# Fitting a minibinder to a helical face of an LprI-like domain

How do you grip a surface where greasy side chains sit among charged ones? A binder has to cover the nonpolar parts while leaving each polar group either a partner or access to water. That was the problem posed by our target, a lysozyme inhibitor LprI-like N-terminal domain-containing protein from Pseudomonadaceae.

The target sequence was: MFNSRTISLIFLILFVRTALSDDVSNPCKEIEASSQIALCAQYNKEQSDALLNSSYKATLNRIRLQYRNSPLLADQYISLLKTAQREWIDLRDADCKLEAFEIEETAEAYQVTIDNCIAKMSDDRADYLNRIAPDI

The starting minibinder, 68 residues long, was: NPEISPEIVDQAVEVLKSYGARNIIDIRDVYEDLVKNGGDQDIISALHIMATSDDSSVIQEVLRRVRA

Co-folded model of the target and the binder:
């Protein structure tokens, strides 16, 4: 009997991507068409967003560990971190729209500019987060 | 990693959209709200995996869908 459509779909998607996408795993290599420029910018944004999210999770974990004997202080520190990160995400998105202002919104370069801006700002923010509550 | 079925991923995306969630902080907030208010256990488990797993592939796909 087939396993459930659910399990098959998950494994099929992962298997198909592995087998079919080896040569497109990084669309930033050997760019020859304009559509690859947009795919590369989107890829960079997604990689930098994943790094940013990983850095945020690591920072939460560092605070919890360092303040394990002072849980109320840990909660206060995490509350400040969460507020700062939420406001920073809004600033990033607004600044990237500002950078793209003079580009027509229907042009491919509009979204490419936004995506590259998000990627760069997110990498820089991840570096900042890695310096919060550093190990001593 | 525990598997999350495509049906549960689809349901989690719809719940996240109903909250207006657009980032990992929002996902963590929705998780906490569902735990507090007795939400669907399959969705709670899926959001917990997204928020805590080192494997970012599922959460990045979910974020892509809620932002689209």
């Amino acid at each position: 009997m087939f396993n459930s459509r659910t399990i098959s779909l998950i494994f099929l998607i992962l298997f198909v991507r592995t087998a079919l996408s080896d040569d497109v795993s990084n669309p930033c290599k050997e760019i020859e068409a304009s559509s690859q420029i947009a795919l590369c910018a989107q890829y960079n944004k997604e990689q930098s967003d994943a790094l940013l999210n990983s850095s945020y999770k690591a920072t939460l974990n560092r605070i919890r560990l360092q303040y394990r004997n002072s849980p109320l202080l840990a909660d206060q520190y995490i509350s400040l971190l969460k507020t700062a990160q939420r406001e920073w995400i809004d600033l990033r998105d607004a600044d990237c729209k500002l950078e793209a202002f003079e580009i027509e919104e229907t042009a491919e370069a509009y979204q490419v500019t936004i995506d590259n801006c998000i990627a760069k700002m997110s990498d820089d923010r991840a570096d900042y987060l890695n310096r919060i509550a550093p190990d001593i | 990693n525990p598997e999350i079925s495509p049906e549960i991923v689809d349901q989690a995306v719809e719940v996240l959209k109903s909250y207006g969630a657009r980032n990992i902080i929002d996902i963590r907030d929705v998780y906490e709200d569902l735990v507090k208010n007795g939400g669907d256990q399959d969705i709670i488990s899926a959001l917990h995996i997204m928020a805590t797993s080192d494997d970012s592939s599922v959460i990045q796909e979910v974020l892509r869908r809620v932002r689209a």

The site lay on helices, with target residues Glu46, Asp49, Ala50, Asn53, Tyr56, Lys57 and Leu60 in one stretch, and Lys82, Gln85, Arg86 and Ile89 in another. Whether a substitution helped, hurt or preserved binding was computed rather than measured, as was every structure. Each candidate was built on and compared with the best design so far, which I'll call the reference.

## Helix 4 and the start of helix 2

We begin with binder glutamine 60 to tyrosine, in helix 4. The glutamine hydrogen-bonded to target Asp49 and Asn53 and rested against Ala50. This candidate was flagged as probably far looser than the reference in predicted binding. It could not be placed reliably on the target, perhaps because a bulky ring could not reproduce the amide's hydrogen bonds.

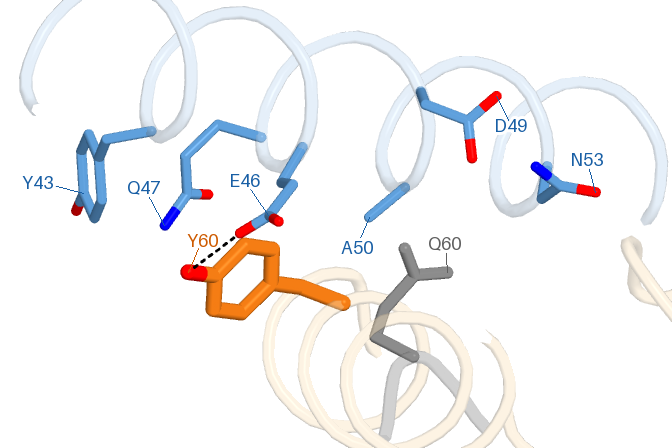
Binder glutamine 60 to tyrosine, with the old side chain gray, the new one orange, and target residues including Asp49, Ala50 and Asn53 blue. These views use one predicted model apiece and draw its polar contacts as dashes; the discussion ignores those that don't recur across predictions.

Next came isoleucine 25 to valine, in binder helix 2. The isoleucine nestled among target Tyr56, Lys82, Gln85 and Arg86. For this substitution, the model expected binding to fall sharply, and no dependable complex emerged. Valine is just one carbon smaller, which suggested that this pocket needed filling completely.

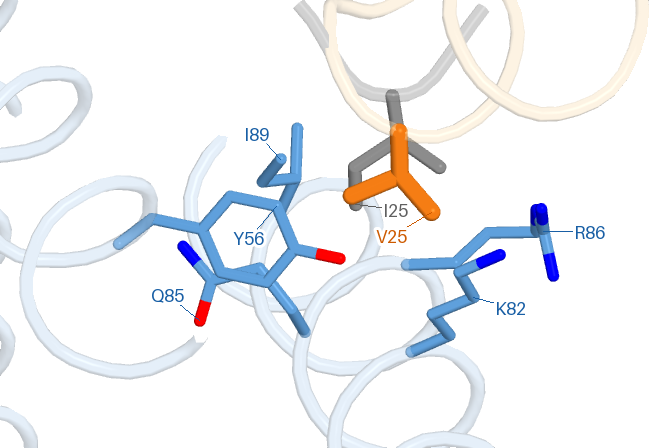
Binder isoleucine 25 to valine, among target Tyr56, Lys82, Gln85 and Arg86.

What about serine 56 to tyrosine? This serine, in binder helix 4, only grazed target Ala50. With tyrosine swapped in, the binder ended up much weaker in the prediction. Its position was uncertain, but there may have been no room for a ring so near the target helix.

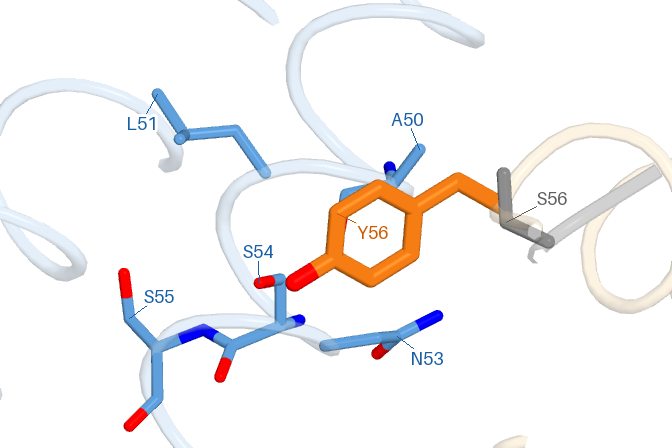
Binder serine 56 to tyrosine, laid onto the reference pose near target Ala50, Asn53 and Ser54.

In the loop before helix 2, the next substitution was asparagine 23 to serine. The asparagine lay against target Ile89. The prediction flagged this one as probably looser than the reference. No clear binding arrangement came out, and my guess is that serine was too short to keep that contact.

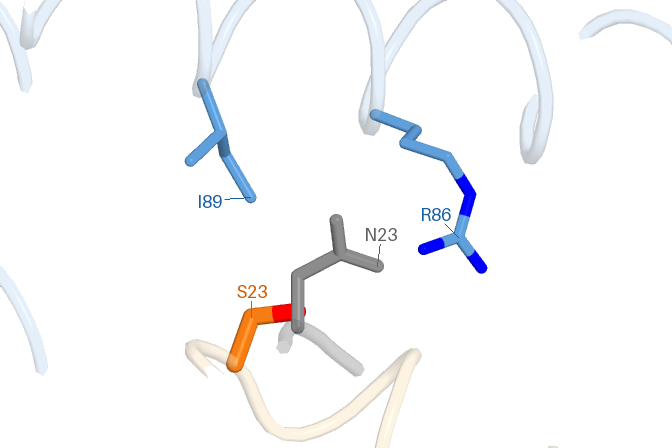
Binder asparagine 23 to serine, beside target Arg86 and Ile89.

## Helix 1 and the central contacts

Proline 6 to tyrosine altered a residue in binder helix 1 that had no lasting contact with the target. Here the model expected binding to drop steeply. It could not settle on a placement, and the contacts offered no explanation. An effect on the binder's own fold was one possibility.

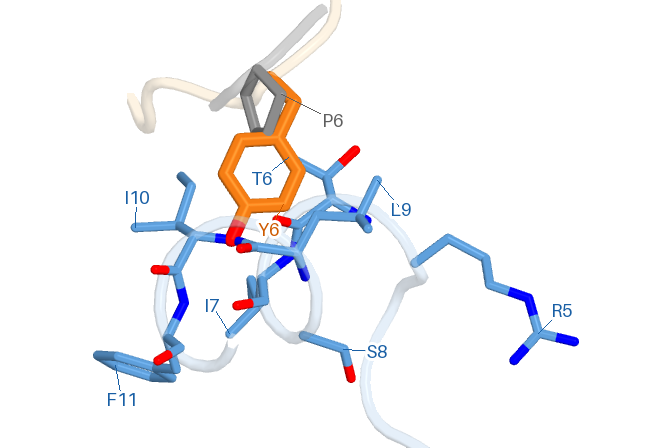
Binder proline 6 to tyrosine, laid onto the reference pose with target residues Arg5 through Phe11.

Then came isoleucine 25 to tyrosine, back in the pocket lined by target Tyr56, Lys82, Gln85 and Arg86. The swap left a far weaker predicted binder, with no trustworthy docked structure. Since a smaller and a larger side chain had both fared badly, the pocket seemed to select for shape.

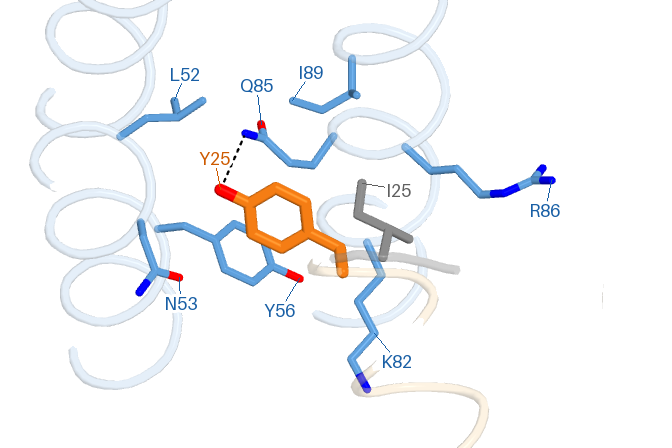
Binder isoleucine 25 to tyrosine, among target Tyr56, Lys82, Gln85 and Arg86.

Glutamate 7 to lysine reversed a charge in helix 1, at a position with no regular target partner. Its computed binding was flagged as probably indistinguishable from the reference. The lysine found no partner either. Elsewhere, binder Arg67 no longer sat near the like charge of target Arg92, but that brought no evident gain, and the substitution was not kept.

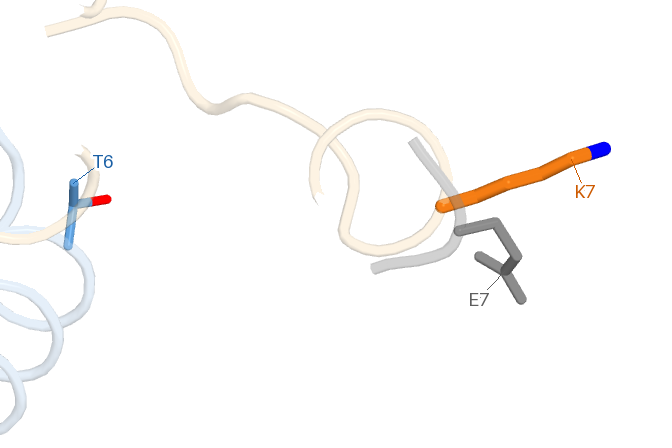
Binder glutamate 7 to lysine, with target Thr6.

Glutamine 60 to lysine put a positive charge where the amide had bonded to target Asp49 and Asn53. For this, the model expected a large fall in binding, and the complex was poorly defined. Lysine can donate hydrogen bonds but cannot accept them, so it may have been a poor stand-in even beside an aspartate.

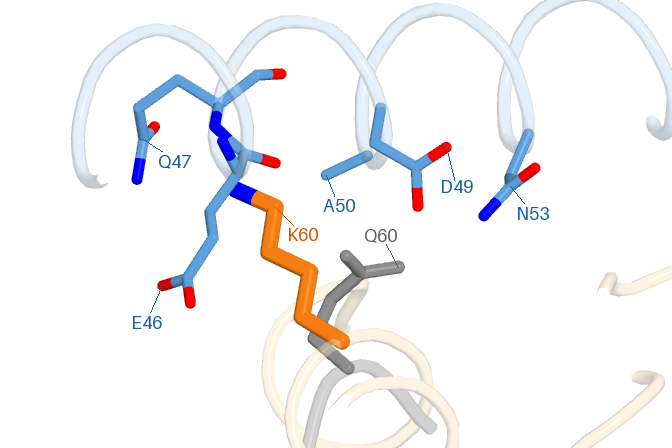
Binder glutamine 60 to lysine, laid onto the reference pose near target Asp49, Ala50 and Asn53.

## Around target Tyr56 and Lys57

Now consider alanine 51 to leucine, in binder helix 3, where the alanine just brushed target Lys57. With leucine in place, the binder came out stronger in the prediction and became the new reference. The leucine still only brushed Lys57, while binder Glu32 gained a salt bridge to target Lys82. The larger side chain may have adjusted how the binder's helices packed, since its own target contact explained little.

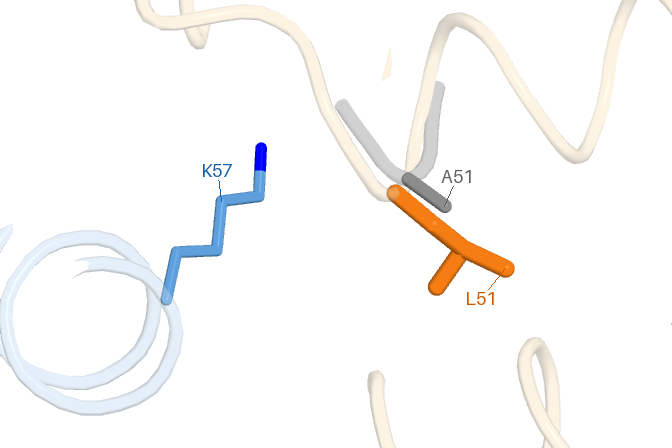
Binder alanine 51 to leucine, next to target Lys57.

On that background came arginine 28 to tyrosine, in helix 2. The arginine had made only glancing contact with target Lys82. This candidate was flagged as probably tighter in modelled binding, and it too was carried forward. The tyrosine settled against target Tyr56, Lys57 and Leu60. It plausibly covered nonpolar surface while removing a positive charge from a neighbourhood of lysines.

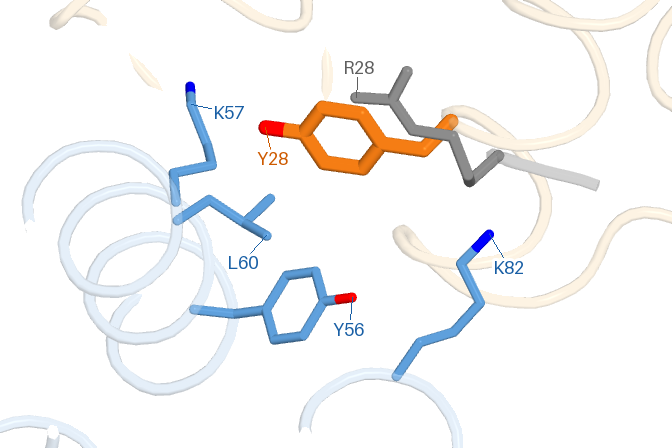
Binder arginine 28 to tyrosine, with target Tyr56, Lys57, Leu60 and Lys82.

## Along helices 4 and 2

Leucine 63 to arginine changed a helix 4 residue that lightly touched target Asp49 and Asn53. The model expected binding to fall a long way, and it gave no reliable structure for the pair. You might have pictured a salt bridge to Asp49, but the leucine may have been needed for the binder's own packing.

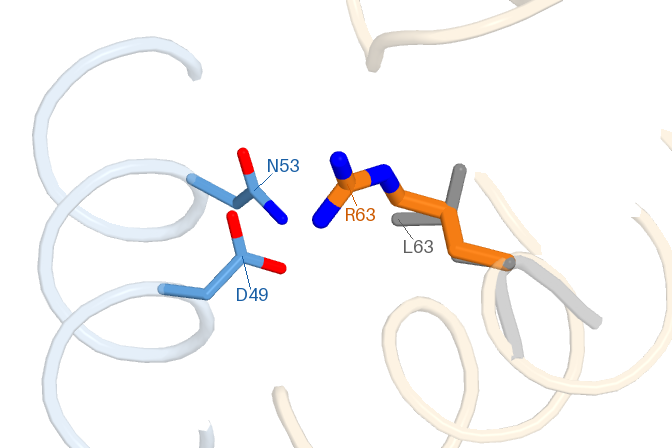
Binder leucine 63 to arginine, laid onto the reference pose beside target Asp49 and Asn53.

Next was aspartate 26 to proline, in helix 2, where the aspartate formed a salt bridge with target Arg86. Once proline went in, the binder was predicted to be much weaker, and its placement became doubtful. Proline removes the charge and also constrains the backbone, so either effect could have been responsible.

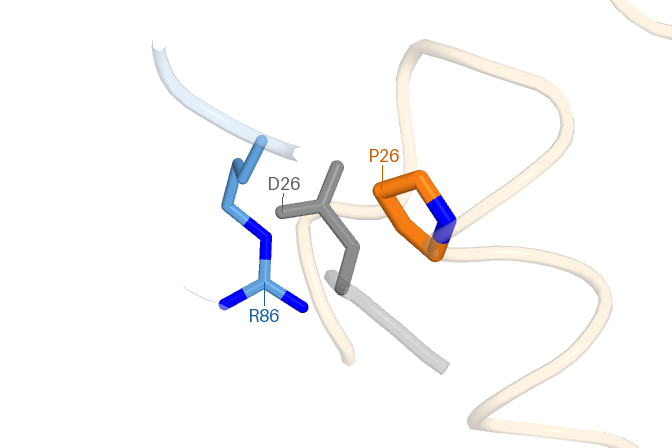
Binder aspartate 26 to proline, beside target Arg86.

Farther along that helix, lysine 36 to asparagine replaced a residue without any persistent target contact. The prediction flagged it as probably no different from the reference. The asparagine did not engage the target either, which likely explained the indifference, and the reference kept its lysine.

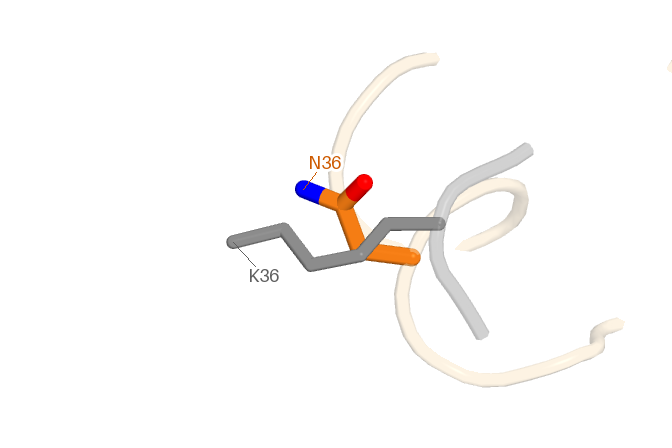
Binder lysine 36 to asparagine, with no target residue near enough to draw.

Aspartate 29 to arginine reversed a binder charge that had paired with target Lys82 and Arg86. For this reversal, binding was expected to fall heavily. No convincing complex formed in the model, most likely because attraction to those positive side chains had turned into repulsion.

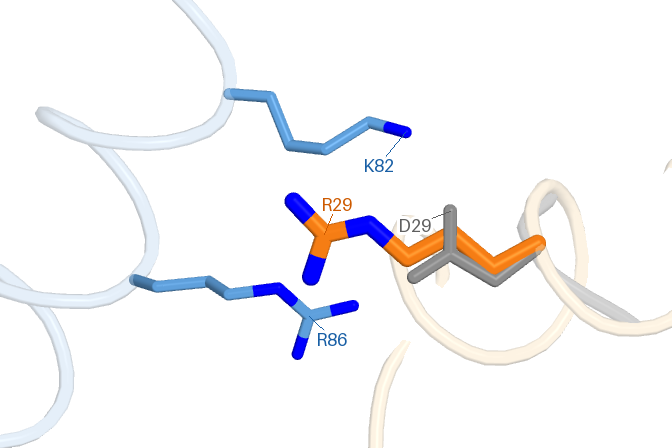
Binder aspartate 29 to arginine, laid onto the reference pose facing target Lys82 and Arg86.

Isoleucine 25 to serine put a small polar group where the isoleucine had met target Tyr56, Lys82, Gln85 and Arg86. The result was a far weaker predicted binder that could not be positioned with any certainty. Taken with valine and tyrosine, this suggested a need for a hydrocarbon of isoleucine's size and shape.

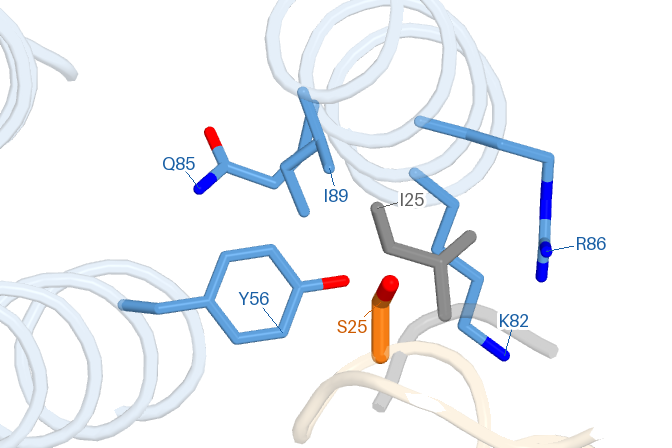
Binder isoleucine 25 to serine, among target Tyr56, Lys82, Gln85 and Arg86.

## Across from target Asp49 and Asn53

Glutamine 60 to asparagine shortened the side chain that bonded to target Asp49 and Asn53. It was flagged as probably looser than the reference in computed binding. The asparagine kept the Ala50 contact and the bond to Asn53 but lost Asp49, apparently for lack of reach. A new hydrogen bond from binder Ser56 to target Ser54 did not make up the difference.

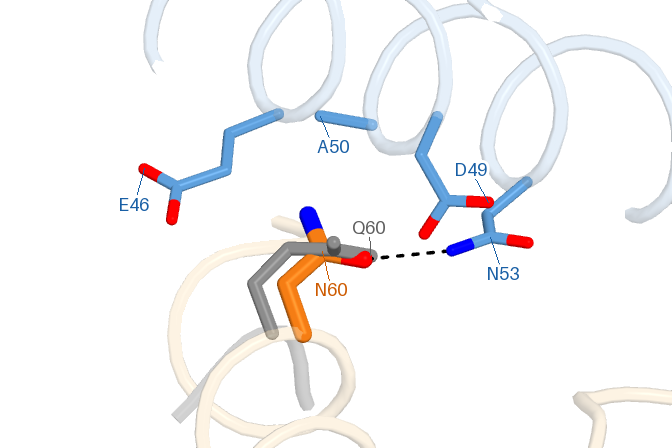
Binder glutamine 60 to asparagine, with target Asp49, Ala50 and Asn53.

Next door, isoleucine 59 to leucine moved a branch on a side chain that had no consistent target contact. For this substitution, the model expected binding to rise, and the candidate became the reference. The leucine skimmed target Asn53 and Lys57, while binder Tyr28 stopped leaning on Lys57. Such light contacts hardly explained the gain, though a subtly better fit was possible.

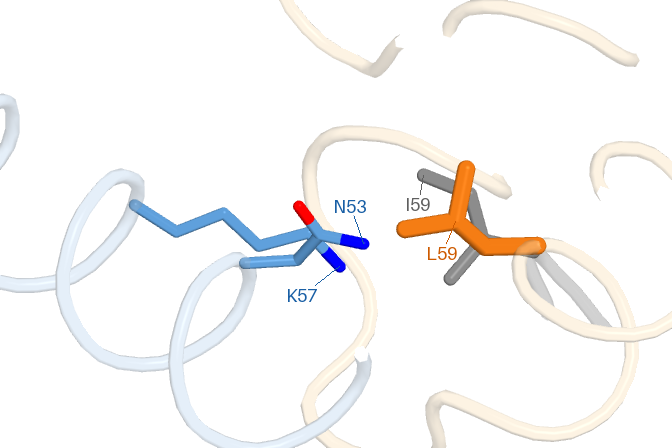
Binder isoleucine 59 to leucine, near target Asn53 and Lys57.

Then came glutamine 60 to arginine, again replacing the partner of target Asp49 and Asn53. With arginine swapped in, the binder ended up weaker by prediction. The arginine still lay against target Ala50, but it hydrogen-bonded to Gln47 instead. That bond seemed a poor trade for the glutamine's.

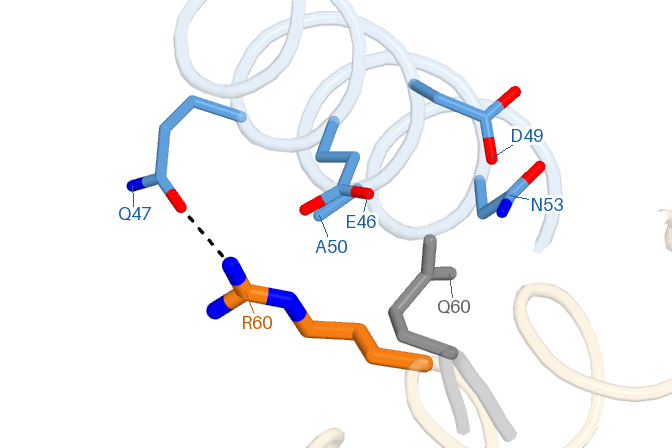
Binder glutamine 60 to arginine, with target Gln47, Asp49, Ala50 and Asn53.

Glutamine 60 to lysine came up again on this newer reference, where the glutamine still bonded to target Asp49 and Asn53. The model flagged it as probably looser, though by less than before. This time the binder could be placed, and the lysine kept only the packing against Ala50. Losing the hydrogen bonds was again the likely cost.

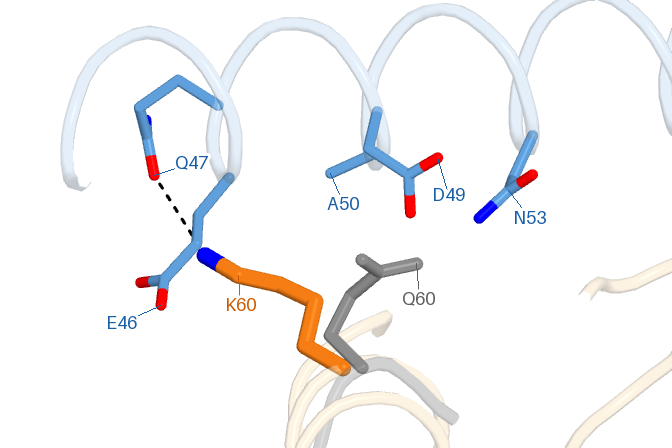
Binder glutamine 60 to lysine, with target Gln47, Asp49, Ala50 and Asn53.

## The whole interface

The best design combined alanine 51 to leucine, arginine 28 to tyrosine and isoleucine 59 to leucine. It was predicted to bind far better than the start, and its interface was modelled with confidence.

Its sequence was: NPEISPEIVDQAVEVLKSYGARNIIDIYDVYEDLVKNGGDQDIISALHIMLTSDDSSVLQEVLRRVRA

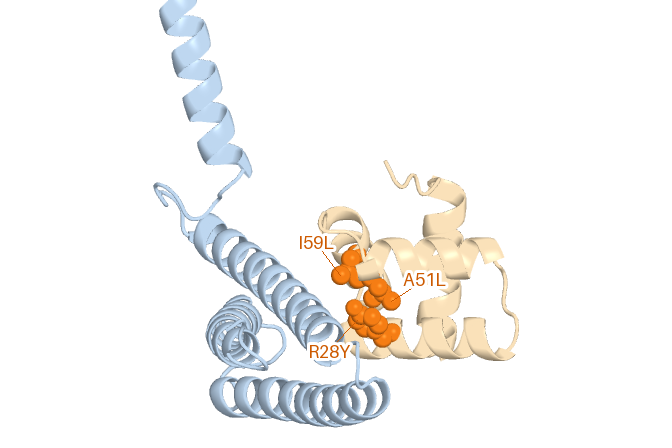
The whole final complex, with the target pale blue, the binder pale orange, and side chains that differ from the start as orange spheres.

So what did this target want? On binder helix 2, the predictions favored isoleucine at 25, fitted among target Tyr56, Lys82, Gln85 and Arg86, and an aromatic tyrosine at 28, covering target Tyr56 and Leu60. Alongside these, they favored acidic side chains, with binder Asp26 facing Arg86 and binder Asp29 facing Lys82 and Arg86.

On helix 4, they favored glutamine at 60, the only residue tried there that was seen to bond to both target Asp49 and Asn53. Leucine was preferred at binder positions 51 and 59, on the fringe of the contact, and asparagine at 23, against target Ile89. The modelled interface also included backbone hydrogen bonds from binder Met50 and Ser53 to target Lys57, packing by binder Ile24, and a salt bridge from binder Arg67 to target Asp49, though none of those positions was varied.

As for what to avoid in the binder, the predictions argued against resizing Ile25, shortening Asn23, or trading Gln60 for something shorter, aromatic or positive. They also disfavored arginine at 29 or 63, proline at 26, and tyrosine at 6 or 56.